Nanobody substitutions against a Mesorhizobium twin-arginine translocation pathway signal protein

Target sequence: MMTRRFFGLLAAVAAAFLPSRATSQTTSAPRRLQDDIPVAAQWISSALQSSGYRVDFTPRSISEVERFFREQTKDGEPISGGLISQDVGPRLFALGCYCGEVLRKELGGHWLTDDNDPEGEINAALEVASGVTCWPMQRVMKRLRSSEEDLVAWAEGIRRG

Starting nanobody (VHH) sequence: QVQLQESGGGLVQPGGSLRLSCIASGRTSSLFLMGWFRQVPGKERTFVSGIDLSDGSTYYVNSVKGRFTISRDRAKNTVYLQMNSLKPEDTAVYYCAAFGGGSFYVYWGQGTQVTVSS

This is the structural model for those sequences.
Amino acid sequence: MMTRRFFGLLAAVAAAFLPSRATSQTTSAPRRLQDDIPVAAQWISSALQSSGYRVDFTPRSISEVERFFREQTKDGEPISGGLISQDVGPRLFALGCYCGEVLRKELGGHWLTDDNDPEGEINAALEVASGVTCWPMQRVMKRLRSSEEDLVAWAEGIRRG
Amino acid sequence: QVQLQESGGGLVQPGGSLRLSCIASGRTSSLFLMGWFRQVPGKERTFVSGIDLSDGSTYYVNSVKGRFTISRDRAKNTVYLQMNSLKPEDTAVYYCAAFGGGSFYVYWGQGTQVTVSS
């Protein structure tokens, strides 16, 4: 069910996440999340480009991710039959990876991850070279729920430092 | 755990064809995407093609559109990459990748070498 998958990753902060995720994450390799972030970003870029979004890792492409959310969500939910109507958690993670990678490539900096954190995908942070820290995965989760959480304005805030 | 096993790489001349296969085994029910990345020595892995396991939608990087075709056999948990009209710039190690649904994980195969040389 879309709501439970959505909450399986996104709402895992509160209700369903800790017990289920803890039991499914019995082993990990060091620094796996940092290695997966660029891969997820490349994949979602190609998937969205196949759907007509110009997500080419340029700084302006965050406006295309914003357009994606405007077209693919309604009233804080993914549209039925849309590109994030299934597997919404992993796809939001990948969209956060994309936005973070755009900013990292533009502004410099590095990801802060913890492979021992059962909420590590949600809690991954980007520290840009100016010293500003942001949470791109949490940001795209907020954008899904509300058009008031504009990704372009968010990115401009990070840029101004 | 998911294990991925690639096959089908080799040496071909420009304009030739190869078909790569990737068999997934283990806990495959949570996978939502399978596909292919490639890597040239000294460079990062880059996306080539993928297939959404829920609805069968396919994705391609622009440089391979019209030449490569990804497909799957659900009964065999196998994904194929048919590579036609191969060019020297397609030379790389091709890695099968699978993406898990619950916690984001990328599973990798061992890689298979594709060499396009005249």

The site lay on target helices carrying D36, V39, A40, Q42, W43, P90 and F93, bordered by loops around R31 and Q86. The binder covered V39 and W43 with CDR1, CDR3 and framework side chains, while its CDR2 residue D52 formed a salt bridge with target R91.

All structures and changes in binding described here came from computation, not measurement. Numbering is sequential along each chain, not by an antibody scheme. Each candidate was compared with the template, the best design up to that point.

Candidate 1. Logged F104->L, at a CDR3 residue whose ring lay against target A40, P90 and F93. Predicted affinity for the target worsened. No reliable pose emerged, but the smaller leucine may have filled this nonpolar patch less well.

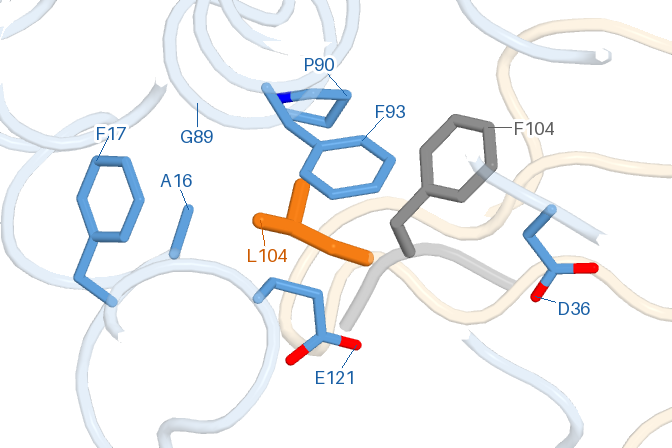
F104->L near target P90 and F93, with the old side chain gray, the new one orange and target residues blue. The close-ups each come from a single predicted structure, whose polar contacts are dashed; the description keeps to bonds found in a majority of the models.

Candidate 2. In F32->N/G101->L/Y105->H, CDR1 residue F32 had touched target W43, D87 and P90; in CDR3, Y105 had touched target R32 and G101 had no steady partner. With these substitutions made, the binder was expected to bind far worse. Its placement was uncertain, and although losing the F32 ring was a plausible cost, no substitution could be singled out.

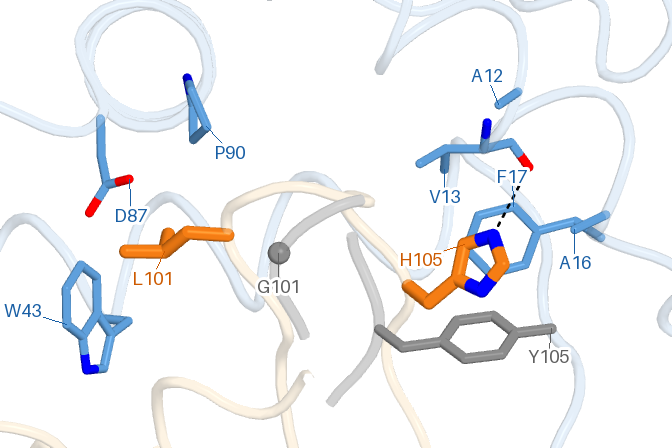
Y105->H and G101->L, with target F17, W43 and P90.

Candidate 3. S103->P replaced a CDR3 serine that only grazed target E121. Given this substitution, the model expected greatly improved binding, and the candidate became the template. The pose shifted and proline settled against E121, although binder D52 came near the like-charged target D87. Proline restricts the backbone, so it may have held the loop in a shape suited to the site.

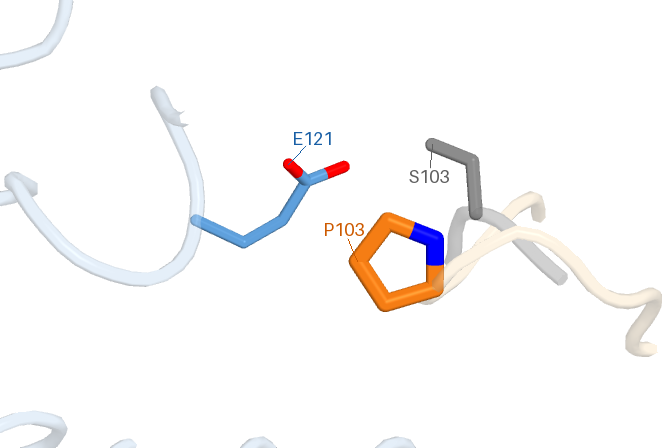
S103->P beside target E121, with the old binder overlaid on the new pose.

Candidate 4. Tried F104->I, where the ring now touched target W43 as well as A40, P90 and F93. Binding dropped, per the model. In a shifted pose, isoleucine kept P90 and F93 and made a backbone hydrogen bond to target R31, but lost A40 and W43, while binder P103 left E121. A short, branched side chain apparently could not span the patch.

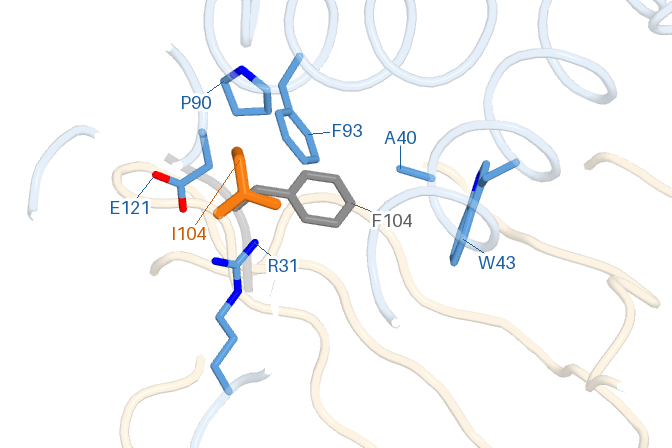
F104->I among target R31, A40, W43, P90 and F93.

Candidate 5. F104->W put a larger ring against the same four target residues. The binder bearing it was predicted to stick far worse than the template. Tryptophan kept those partners and added a backbone hydrogen bond to target R31, so the contacts did not explain the loss. The pose moved, perhaps to accommodate the extra bulk.

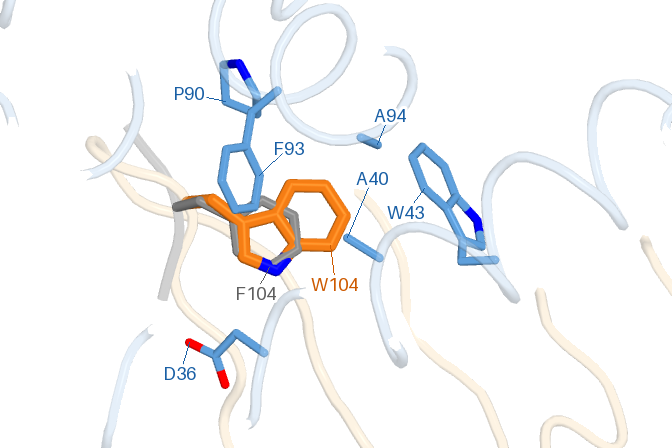
F104->W among target A40, W43, P90 and F93.

Candidate 6. Logged F104->Q, a polar replacement for the ring on target A40, W43, P90 and F93. Computed affinity worsened sharply. Glutamine left that patch for target R31, and binder P103 lost E121, probably because an amide suited the nonpolar surface poorly. New packing by binder F47, F99 and Y105 in the shifted pose did not compensate.

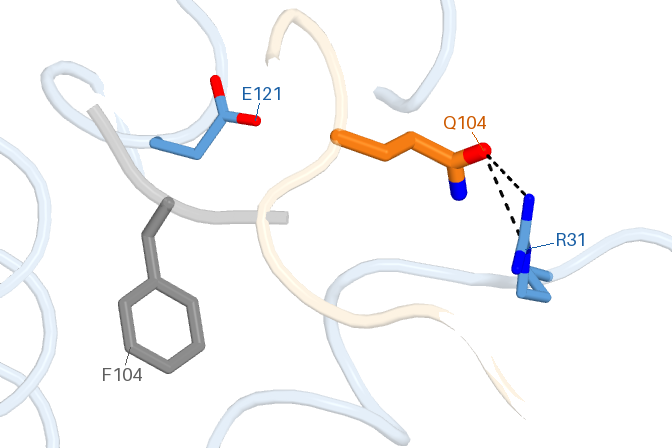
F104->Q with target R31 and E121, the old binder overlaid on the new pose.

Candidate 7. R27->G/F104->Y/Y105->I changed a CDR1 arginine without a steady partner, the ring on the nonpolar patch, and a tyrosine now resting on target R31. If all three were made, the prediction was weaker binding. Y104 moved to R31 and I105 took over target F93, while binder F32 lost target W43 and binder R45 lost its backbone hydrogen bond to target Q42. The added hydroxyl may have disfavored the patch, but it was not tested alone.

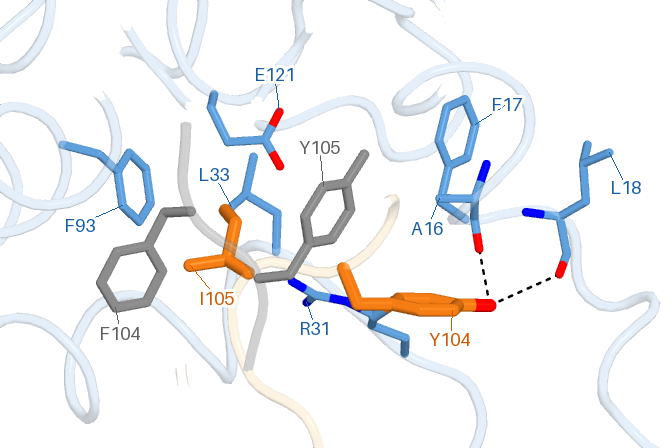
F104->Y and Y105->I with target R31 and F93, the old binder overlaid on the new pose.

Candidate 8. V106->Q altered a CDR3 valine that sat against target D36 and V39 and made a backbone hydrogen bond to target R31. Given this substitution, the model expected greatly diminished binding. It found no dependable pose; a longer, polar side chain probably fitted badly against the helix.

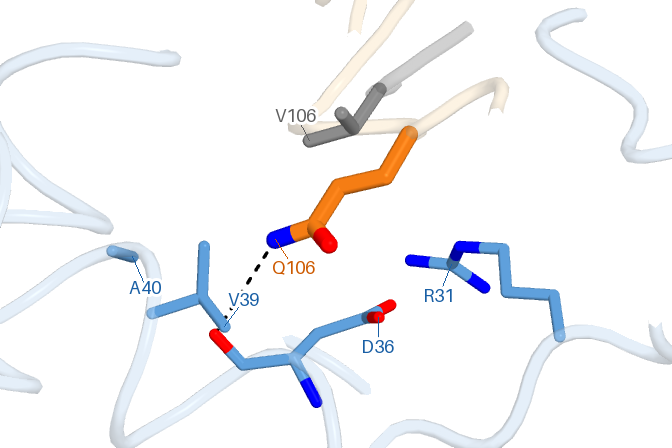
V106->Q near target R31, D36 and V39.

Candidate 9. Tried V106->Y, placing an aromatic ring where valine met target D36 and V39. Binding fell steeply, per the model. The pose was again unresolved, and limited room at this position was a possible cause.

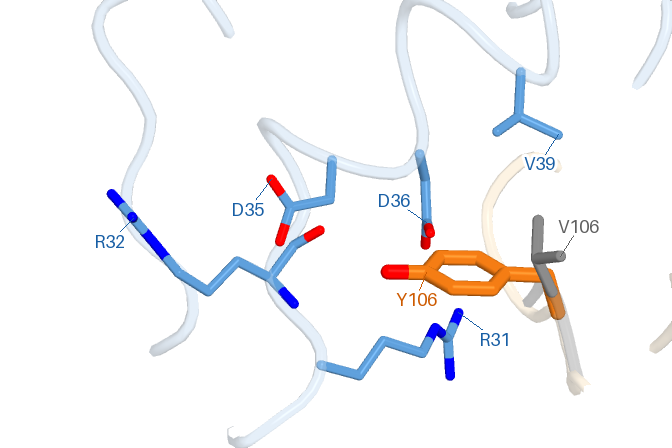
V106->Y near target D36 and V39, with the variant overlaid on the earlier design's pose.

Candidate 10. Y105->R replaced the CDR3 tyrosine lying on target R31. The binder bearing it was predicted to stick better than the template, and took its place. Arginine only brushed target D36, but in the shifted pose binder F104 and V106 made backbone hydrogen bonds to target E121 and D36, respectively. Binder F47 gained packing on target W43 as F104 lost it, and P103 eased off E121. Attraction toward the acidic D36 may have helped reseat the loop, though no salt bridge appeared.

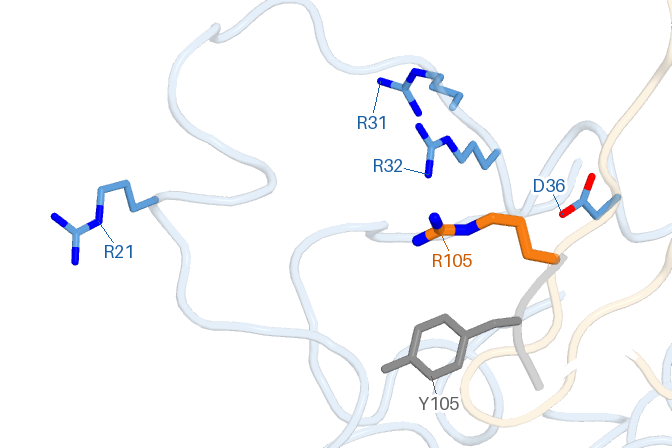
Y105->R near target R31, R32 and D36.

Candidate 11. Logged V106->T, at the valine that packed against target D36 and V39 and now hydrogen-bonded to D36 through its backbone. Predicted affinity worsened greatly. Threonine lost V39 and only skimmed D36; as the pose moved, binder F104 left D36 and binder S54 lost its hydrogen bond to target Q86. Since threonine is about the size of valine, this position seemed to need nonpolar character as well as compactness.

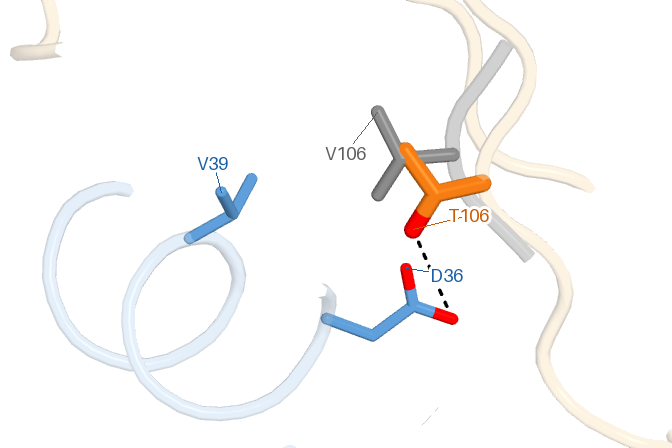
V106->T beside target D36 and V39.

Candidate 12. In G102->V/P103->Y/R105->E, all in CDR3, the glycine had no steady partner, while the proline and arginine lightly touched target E121 and D36, respectively. With these made, the binder was expected to bind worse. Y103 lay against target E121 and I122, E105 met target R31, and V102 grazed target L18 and P90, but the backbone hydrogen bonds from binder F104 and V106 disappeared. Reversing the charge near D36 or removing the proline could have unseated the loop; the effects were not separable.

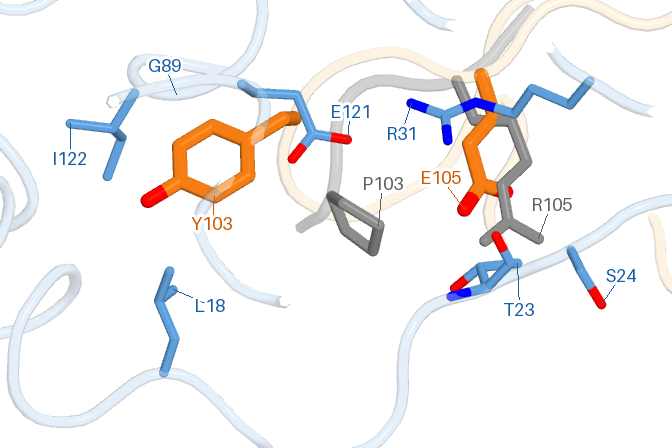
P103->Y and R105->E with target R31, E121 and I122.

Candidate 13. G102->I/P103->K/F104->I changed the same glycine and proline, plus the ring on target D36, A40, P90 and F93. Given this set, the model expected much diminished binding. K103 hydrogen-bonded to the backbone of target D115 and D117, and I102 found no steady partner. I104 lost D36 and A40, and binder F99 lost target V39. The result was consistent with candidate 4, though any of the three substitutions could have contributed.

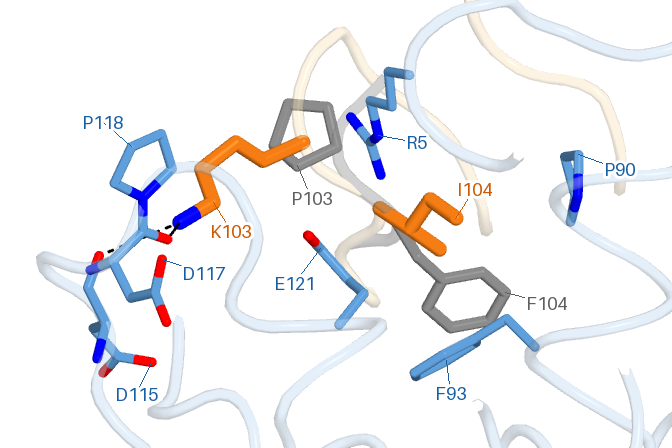
F104->I and P103->K with target P90, F93, D115 and D117.

Candidate 14. Tried S54->T, at a CDR2 serine hydrogen-bonded to target Q86. Binding held about steady, per the model, and the template was kept. Threonine made only glancing contact with target Q86 and D87, suggesting that the hydrogen bond had contributed little.

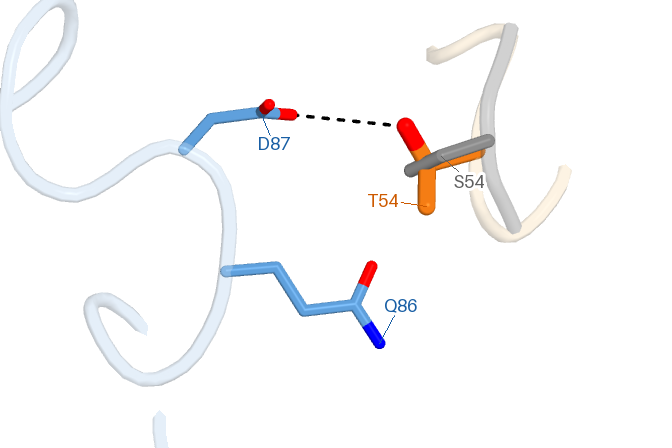
S54->T beside target Q86 and D87.

Candidate 15. S54->T/G101->S/G102->K combined that substitution at the Q86 contact with changes to two CDR3 glycines, G101 grazing target P90 and G102 lacking a steady partner. The binder bearing them was predicted to stick better than the template, and replaced it. T54 brushed target Q86 and D87, S101 still grazed P90, and K102 had no steady contact, so contacts did not explain the gain. With S54->T neutral alone, the glycine replacements or the combination were likely responsible, perhaps by making the loop less flexible.

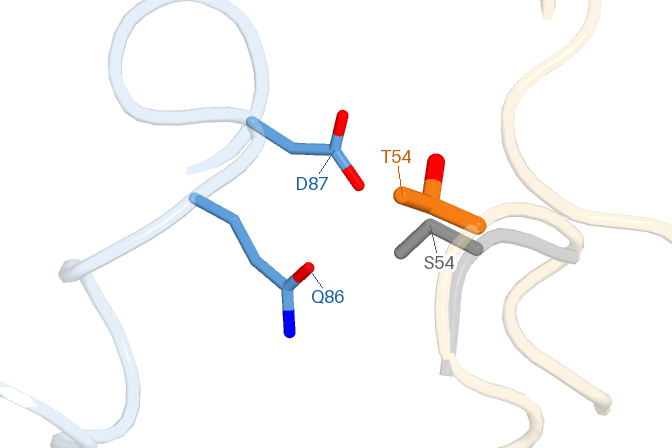
S54->T in the triple substitution, with target Q86 and D87.

Candidate 15 was the best design overall, carrying S54->T/G101->S/G102->K/S103->P/Y105->R. It was predicted to bind far better than the starting nanobody, with a confidently modelled interface.

Final sequence: QVQLQESGGGLVQPGGSLRLSCIASGRTSSLFLMGWFRQVPGKERTFVSGIDLTDGSTYYVNSVKGRFTISRDRAKNTVYLQMNSLKPEDTAVYYCAAFGSKPFRVYWGQGTQVTVSS

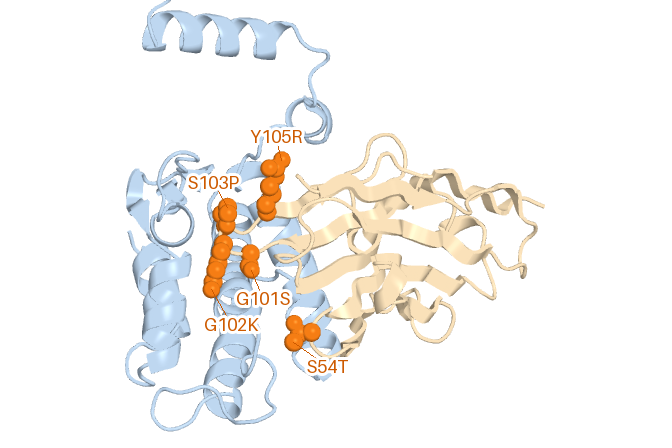
The final complex, with the target pale blue, the binder pale orange and side chains differing from the start as orange spheres.

For this target, the predictions favored nonpolar cover over V39 and W43, supplied by binder F32, L33, F37, F47, F99 and W108. Backbone hydrogen bonds from binder R45 and F47 to target Q42, and the salt bridge from binder D52 to target R91, completed that face, although most of these positions were never varied.

In CDR3, they favored phenylalanine at 104 against target A40 and F93, and a compact, nonpolar valine at 106 against target D36 and V39. Proline was preferred to serine at 103 and arginine to tyrosine at 105; in the final model both lay against target R31, with R105 also hydrogen-bonded to the backbone of target A29. Position 54 accepted serine or threonine, and the support for S101 and K102 came only in combination. The predictions argued against aliphatic, polar or larger replacements at 104 and polar or bulky ones at 106, even where these added contacts elsewhere.